Designing a nanobody against a universal stress protein

The target was a universal stress protein from an Anaerolineae bacterium.

Target sequence: MRKMLVAVDGSEYSLAAVKAAAKLAAERGIEKVTLLNVIPTTPTPVGPMPTAAAPEDVAAWEVFDQPQAILKQAGVEPLLLLREGDPANEIVEAAKEGGFDLIVVGHRGLSPIKAFLLGSVSNRVVTHAPCSVLVVRPENATHE

Starting nanobody, numbered sequentially along the chain: EVQLVESGGGLVQAGGSLRLSCVASGIITDDNSMAWYRQPPGNERDWVATILENIISYADSVKGRFTVSRDNAKNTLYLQMNSLEPEDTATYYCWDEQSKIWGQGTLVTVSS

A model of the two together, with the target as the first chain:
Amino acid sequence: MRKMLVAVDGSEYSLAAVKAAAKLAAERGIEKVTLLNVIPTTPTPVGPMPTAAAPEDVAAWEVFDQPQAILKQAGVEPLLLLREGDPANEIVEAAKEGGFDLIVVGHRGLSPIKAFLLGSVSNRVVTHAPCSVLVVRPENATHE
Amino acid sequence: EVQLVESGGGLVQAGGSLRLSCVASGIITDDNSMAWYRQPPGNERDWVATILENIISYADSVKGRFTVSRDNAKNTLYLQMNSLEPEDTATYYCWDEQSKIWGQGTLVTVSS
Repeated sequence: MRKMLVAVDGSEYSLAAVKAAAKLAAERGIEKVTLLNVIPTTPTPVGPMPTAAAPEDVAAWEVFDQPQAILKQAGVEPLLLLREGDPANEIVEAAKEGGFDLIVVGHRGLSPIKAFLLGSVSNRVVTHAPCSVLVVRPENATHE
Repeated sequence: EVQLVESGGGLVQAGGSLRLSCVASGIITDDNSMAWYRQPPGNERDWVATILENIISYADSVKGRFTVSRDNAKNTLYLQMNSLEPEDTATYYCWDEQSKIWGQGTLVTVSS
């Protein structure tokens, strides 16, 4: 395992995925991890406003601020990739194009969903990925 | 310090082609994300494409018509624009993610 792609969308679930990737990369001596954000072409019809729907200028890159800090704190160099399209399709295509052998995603994204169900993006990534997929749940559930 | 200089803009008829260049004064590497943006007259700056290593990502509005390439030996990023439409009229900017530096832009005008 040498090349990780971590999908981020500004949610706490994607940050959990980044933390898991940072730990695994540090344990495996992997020096660089690629962070991917996909600007969706279809707005979310229900739920909180997606962070990735910010203006088209460089502000769209701010989604990477916390993920970058997490990786750097673990001694891992972040590489940043921005795409536009359907998130699941773009994650799968980026993994093919970049020759990634692991995709790391949160079990949910920004869209509302029951806490125990796999989000639609994560489910489609698992179904269509060209490589292994690690689906991450936060270590402690938000419902105490 | 990185400086970026775009060139290759001009006036072209609809259906035509142009190739833009973005020359960096500092060393760029495959680990550095670079992007093309464009600003149509009187509008906000829009993302066009990003390149990281060999991974190139395009806005839906340009997919299939525009191609990005990079020549690291020349510190140059290219944008090949084919099948140009009047809606592609804009000032095109190169942007370097690591340094947060913009180029000065190059104007592309597509006549109908």

All structures and binding outcomes here were predicted by modeling, not measured.

The first trial paired Glu53Thr with Glu97Asp. The nanobody's Glu53, in CDR2, had formed a salt bridge with the target's Lys3, while its Glu97, in CDR3, lay against Trp61 and Leu80. Computed against the starting design, the pair was negative for binding. Thr53 found no lasting partner, and Asp97 kept both contacts. The lost salt bridge may have mattered, but this trial could not separate the two mutations.

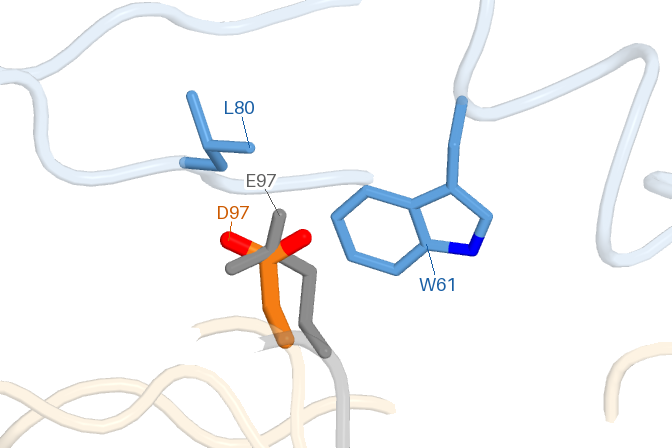
Glu97Asp beside the target's Trp61 and Leu80, with the old side chain in gray, the new one in orange and target residues in blue. Throughout, dashed lines are the polar contacts of just the one model drawn; the text goes by what most predictions agree on, which may be fewer bonds.

Next came Ile56Thr, at a CDR2 residue that only grazed the target's Arg83 and Glu97. The result was a predicted tighter binder, and it became the working design. Thr56 hydrogen-bonded to Arg83 through its backbone, and neighboring Ser57 gained a hydrogen bond to the backbone of the target's Leu82. A smaller, polar residue may have let this stretch settle closer.

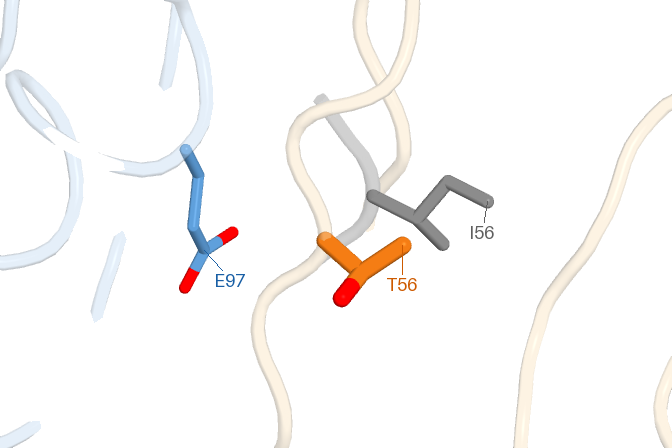
Ile56Thr near the target's Glu97.

Glu97Gln removed the charge from the nanobody side chain resting on the target's Trp61 and Leu80. No effect on affinity was expected, and Glu97 stayed. Glutamine made the same contacts, which suggested that the charge was dispensable.

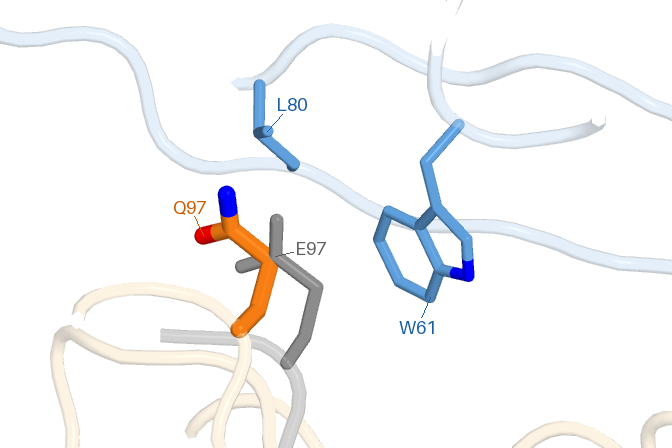
Glu97Gln with the target's Trp61 and Leu80.

Glu97Asp was then tried alone, keeping the charge but shortening the side chain that reached Trp61 and Leu80. It was computed to be negative for binding and was dropped. Asp97 touched Leu80 but this time missed Trp61. Being one carbon shorter, aspartate probably covered this hydrophobic surface less well.

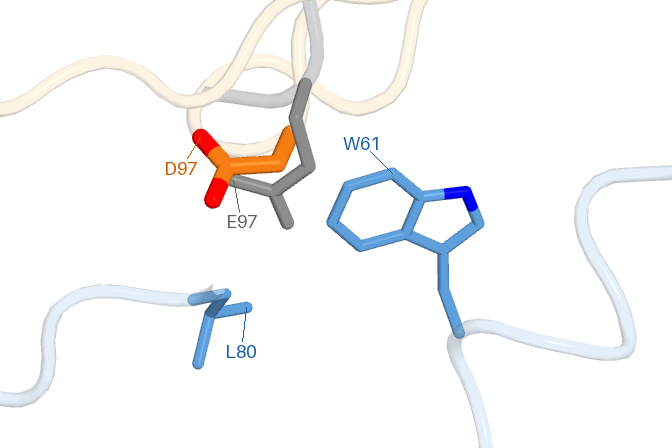
Glu97Asp with the target's Trp61 and Leu80.

Asp30Glu and Leu52Val were evaluated together. Asp30, in CDR1, had no consistent contact, while Leu52, in CDR2, sat against the target's Leu79 and Leu81. The variant was predicted to bind more tightly, and both mutations joined the working design. Glu30 still had no partner and Val52 kept only Leu79, but the nanobody shifted. Its Glu53 traded the target's Lys3 for a salt bridge with Lys32 and also met Leu79, while its Ser33 settled against Leu80. The new seating may explain the gain, though neither mutation could be credited alone.

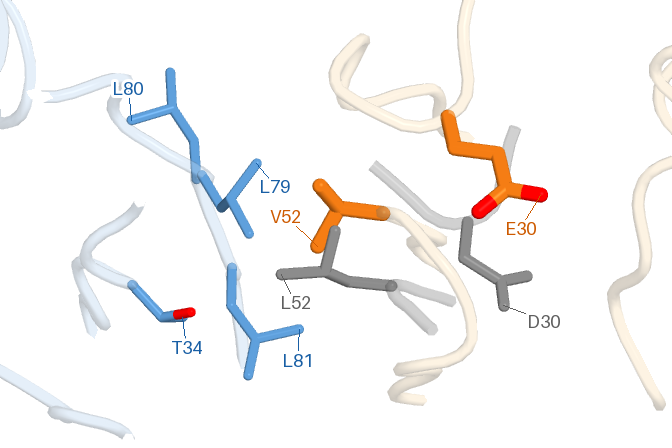
Leu52Val, made with Asp30Glu, near the target's Thr34, Leu79, Leu80 and Leu81.

Ile55Met changed a CDR2 residue that lay against the target's Leu81 and Phe100. The predicted effect on affinity was beneficial, so it was carried forward. Met55 kept those contacts and added Thr34 and Leu79. Its longer, flexible side chain probably spread over more of this largely hydrophobic patch, outweighing a salt bridge lost between the nanobody's Lys63 and the target's Glu90.

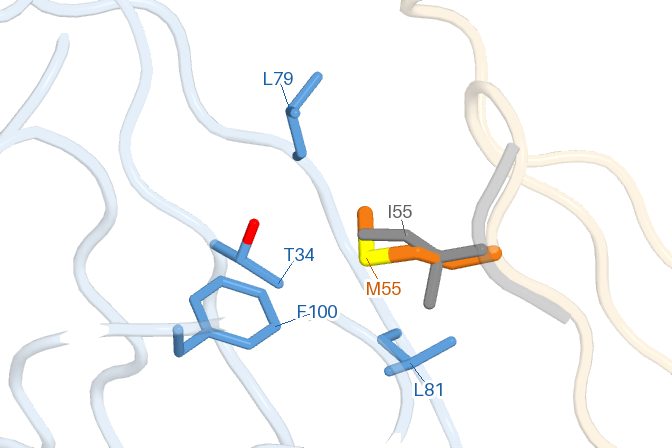
Ile55Met among the target's Thr34, Leu79, Leu81 and Phe100.

Thr56Ser took a methyl group from a residue that by now only brushed the target's Arg83. Computed against the working design, it was flat for binding, and Thr56 remained. Ser56 made no regular contact, suggesting that either small polar residue would do here.

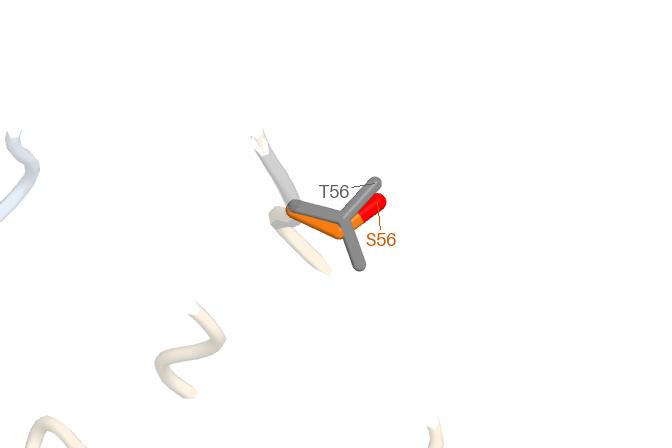
Thr56Ser, with no target residue close enough to be drawn.

Thr50Tyr put an aromatic ring in place of a compact CDR2 residue touching the target's Trp61. The result was predicted to be a far looser binder and was discarded. The model could not place it reliably on the target, so there were no new contacts to read. The ring may have been too bulky for this spot.

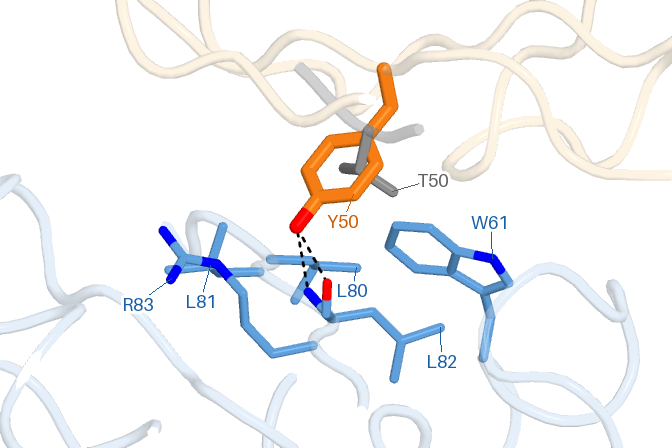
Thr50Tyr near the target's Trp61, Leu80, Leu81, Leu82 and Arg83.

Ser33Val and Ser57Phe came as a pair. Ser33, in CDR1, touched the target's Trp61 and Leu80 and hydrogen-bonded to the Leu80 backbone. Ser57, in CDR2, lay against Arg83 and hydrogen-bonded to the Leu82 backbone. The expected effect on affinity was strongly detrimental, and neither was kept. No trustworthy complex emerged. Both mutations removed a hydroxyl and added bulk beside a target strand, so either could have been responsible.

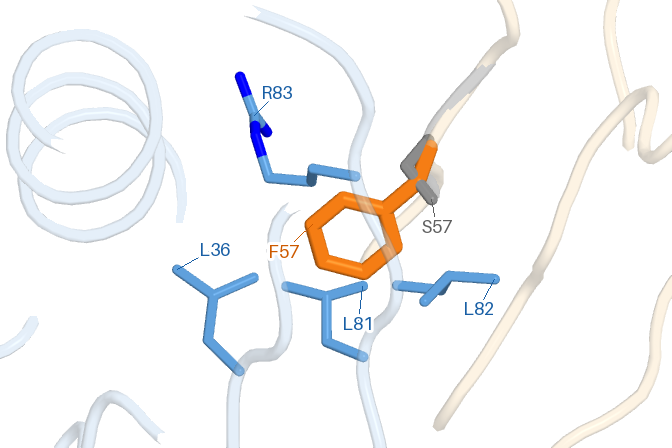
Ser57Phe, with the variant laid onto the earlier design's pose, near the target's Leu36, Leu81, Leu82 and Arg83.

Thr50Trp placed a still larger ring at the position facing the target's Trp61. It was computed to be negative for binding, and Thr50 stayed. Trp50 reached Phe64, Leu80, Leu81 and Leu82 and hydrogen-bonded to the Leu80 backbone. However, it left Trp61, as did the nanobody's Ser33, and framework residue Tyr37 lost its hold on the target's Asp57. Making room for the ring apparently cost more than its new contacts returned.

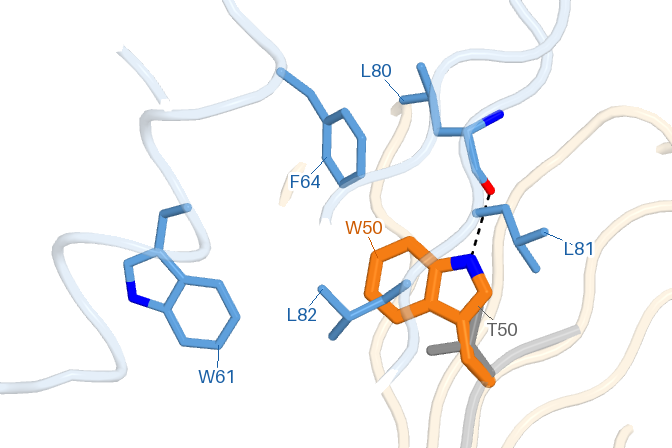
Thr50Trp among the target's Trp61, Phe64, Leu80, Leu81 and Leu82.

Val52Thr swapped a methyl for a hydroxyl on the side chain touching the target's Leu79. This variant was predicted to bind far more loosely and was set aside. Its position on the target was uncertain. Since valine and threonine are nearly the same shape, the likely problem was a polar group facing a leucine surface, with nothing to replace its hydrogen bonds to water.

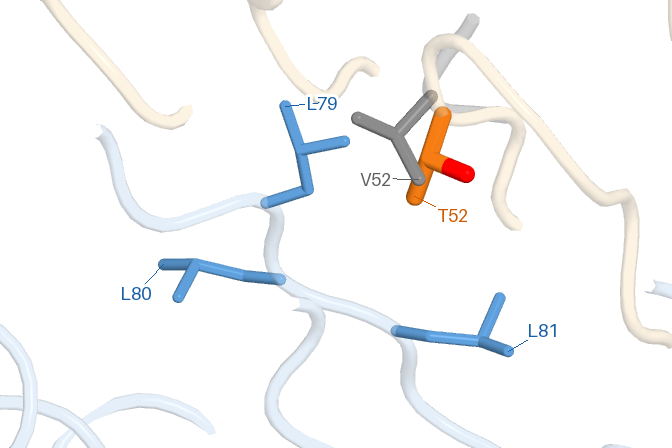
Val52Thr, with the variant laid onto the earlier design's pose, near the target's Leu79, Leu80 and Leu81.

Ser57Gly removed the side chain that lay against the target's Arg83, at a residue hydrogen-bonded to the Leu82 backbone. The predicted effect on affinity was beneficial, and Gly57 entered the working design. Glycine itself only skimmed Leu81, Leu82 and Arg83, but its neighbors gained. Val52 reached Leu81, the Thr56 backbone again bonded to Arg83, and Asp60 bonded to the target's Thr41. The extra room or flexibility probably helped CDR2 fit along the strand.

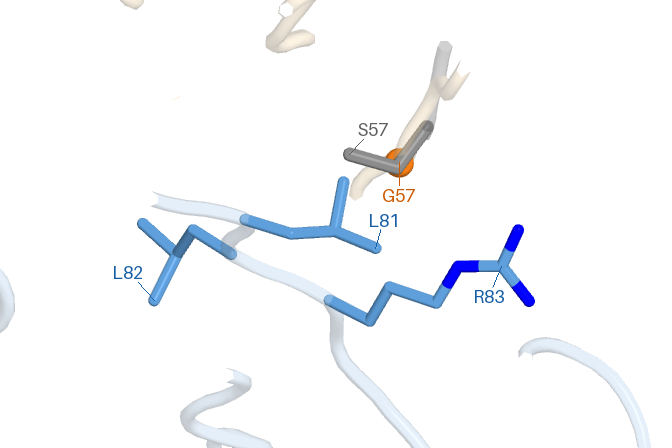
Ser57Gly beside the target's Leu81, Leu82 and Arg83.

Glu97His brought a ring to the CDR3 position on the target's Trp61 and Leu80. It was computed to be flat for binding and was not adopted. His97 held both contacts, again suggesting that reach mattered more than charge.

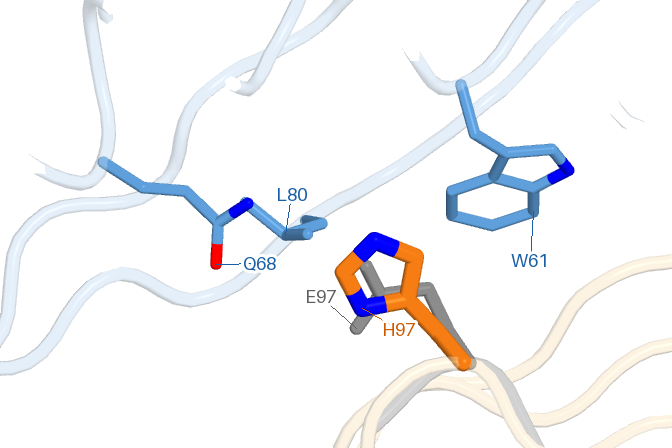
Glu97His near the target's Trp61, Gln68 and Leu80.

Ser33Leu and Glu97Ile made two nanobody residues hydrophobic. Both had touched the target's Trp61 and Leu80, with Ser33 also bonding to the Leu80 backbone. The result was a much looser binder by prediction, and the working design stood. Leu33 kept only Leu80 and lost the hydrogen bond, Ile97 kept only Trp61, and the nanobody's Asp31 came away from Leu79. The branched side chains may have fitted poorly, though their individual effects were unresolved.

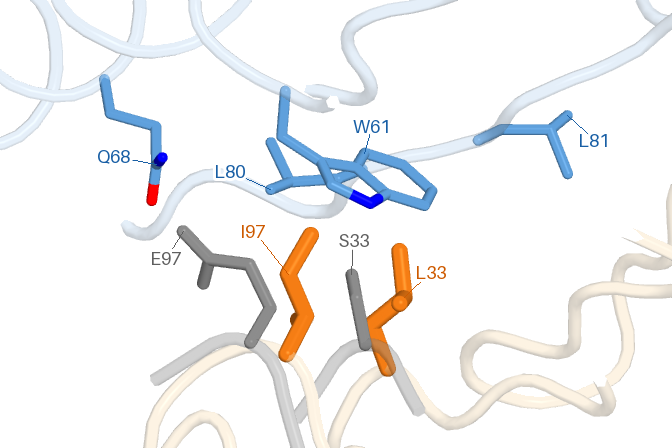
Ser33Leu and Glu97Ile near the target's Trp61, Gln68, Leu80 and Leu81.

Tyr58Arg placed a positive charge at a CDR2 residue in glancing contact with the target's Glu84. No change in affinity was expected, so Tyr58 stayed. Arg58 remained just as peripheral and formed no salt bridge, despite the opposite charge nearby.

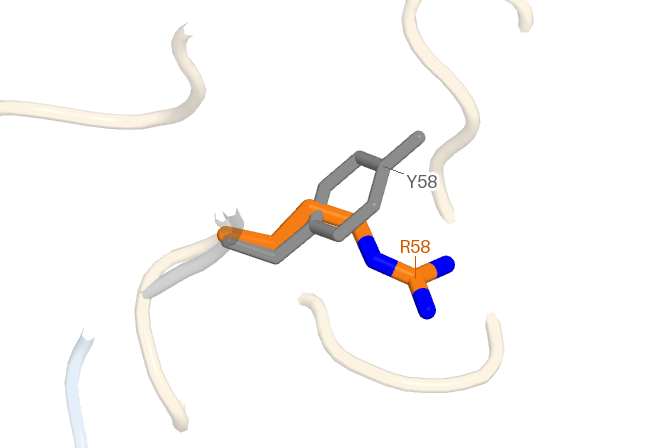
Tyr58Arg, with no target residue close enough to be drawn.

Ser33Tyr changed only the serine that touched the target's Trp61 and Leu80 and bonded to the Leu80 backbone. Computed against the working design, it was strongly negative for binding and was rejected. Tyr33 touched both residues, but the hydrogen bond vanished and the nanobody's Thr50 moved from Trp61 to Leu82. This site seemed to need a hydroxyl on a short side chain.

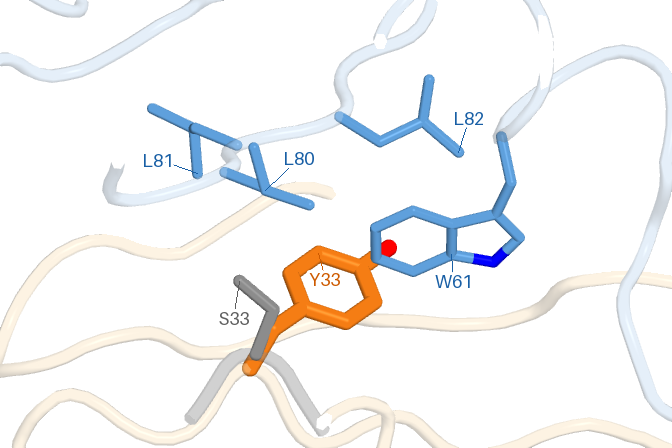
Ser33Tyr near the target's Trp61, Leu80, Leu81 and Leu82.

Ser33Phe was combined with Ala59Leu, altering the same hydrogen-bonding serine and a CDR2 residue that lightly touched the target's Glu84. The variant was predicted to be a far looser binder, and both mutations were dropped. The model found no convincing placement. This matched the other replacements of Ser33, although Leu59 could have contributed.

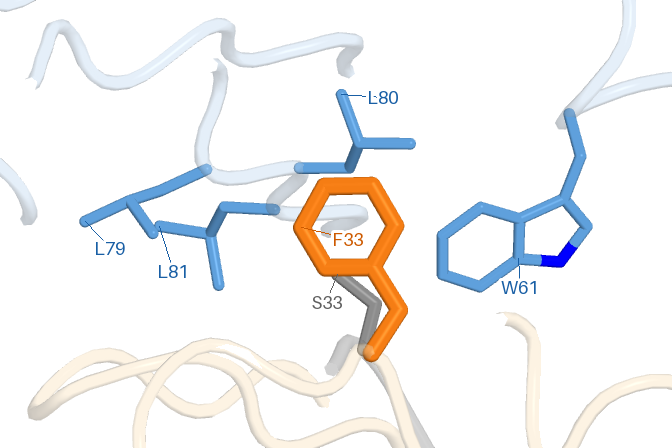
Ser33Phe, with the variant laid onto the earlier design's pose, near the target's Trp61, Leu79, Leu80 and Leu81.

Tyr58Ile put an aliphatic side chain at the position grazing the target's Glu84. No effect on affinity was expected, and the working design was unchanged. Ile58 hardly met Glu84 either, so this position probably contributed little.

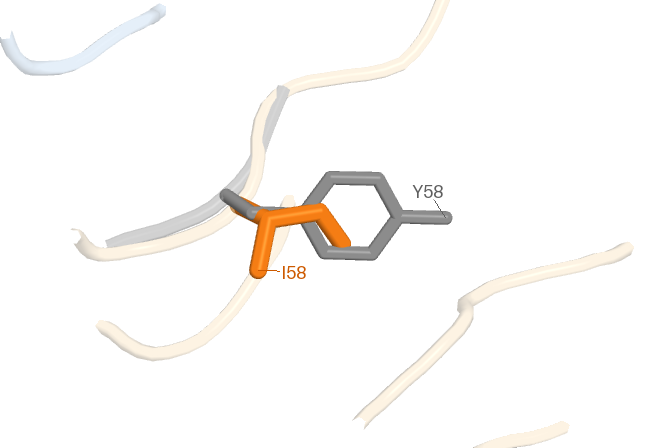
Tyr58Ile, with no target residue close enough to be drawn.

The best design overall carried Asp30Glu, Leu52Val, Ile55Met, Thr56 in place of Ile56, and Ser57Gly. It had a confidently modeled interface and was predicted to bind far better than the starting nanobody.

Final sequence: EVQLVESGGGLVQAGGSLRLSCVASGIITEDNSMAWYRQPPGNERDWVATIVENMTGYADSVKGRFTVSRDNAKNTLYLQMNSLEPEDTATYYCWDEQSKIWGQGTLVTVSS

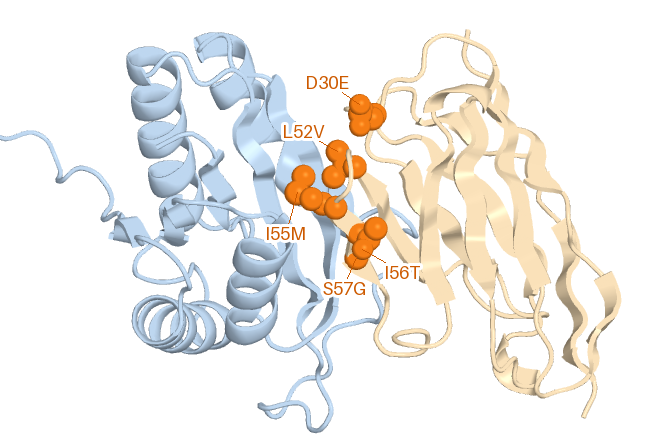
The final complex, with the target in pale blue, the nanobody in pale orange and side chains that differ from the start as orange spheres.

The predictions favored a binder that fitted closely along the target's strand from Leu79 to Glu84 and against the helix residue Trp61. On the nanobody, that meant serine at 33 to bond with the Leu80 backbone, compact threonine at 50, and a side chain at 97 able to span Trp61 and Leu80, such as glutamate, glutamine or histidine. The target's patch of Leu79, Leu81 and Phe100 suited hydrophobic Val52 and Met55. Beside its Arg83, a small polar residue at 56 and glycine at 57 did best, while position 58 was tolerant.

The nanobody's Tyr37, Trp47, Trp95 and Trp102 also lined the interface, and its Asp31, Glu53, Arg45 and Lys63 formed salt bridges, but of these only Glu53 was ever varied. The predictions argued against bulk at 33, aromatic rings at 50, a polar group at 52 and a short aspartate at 97.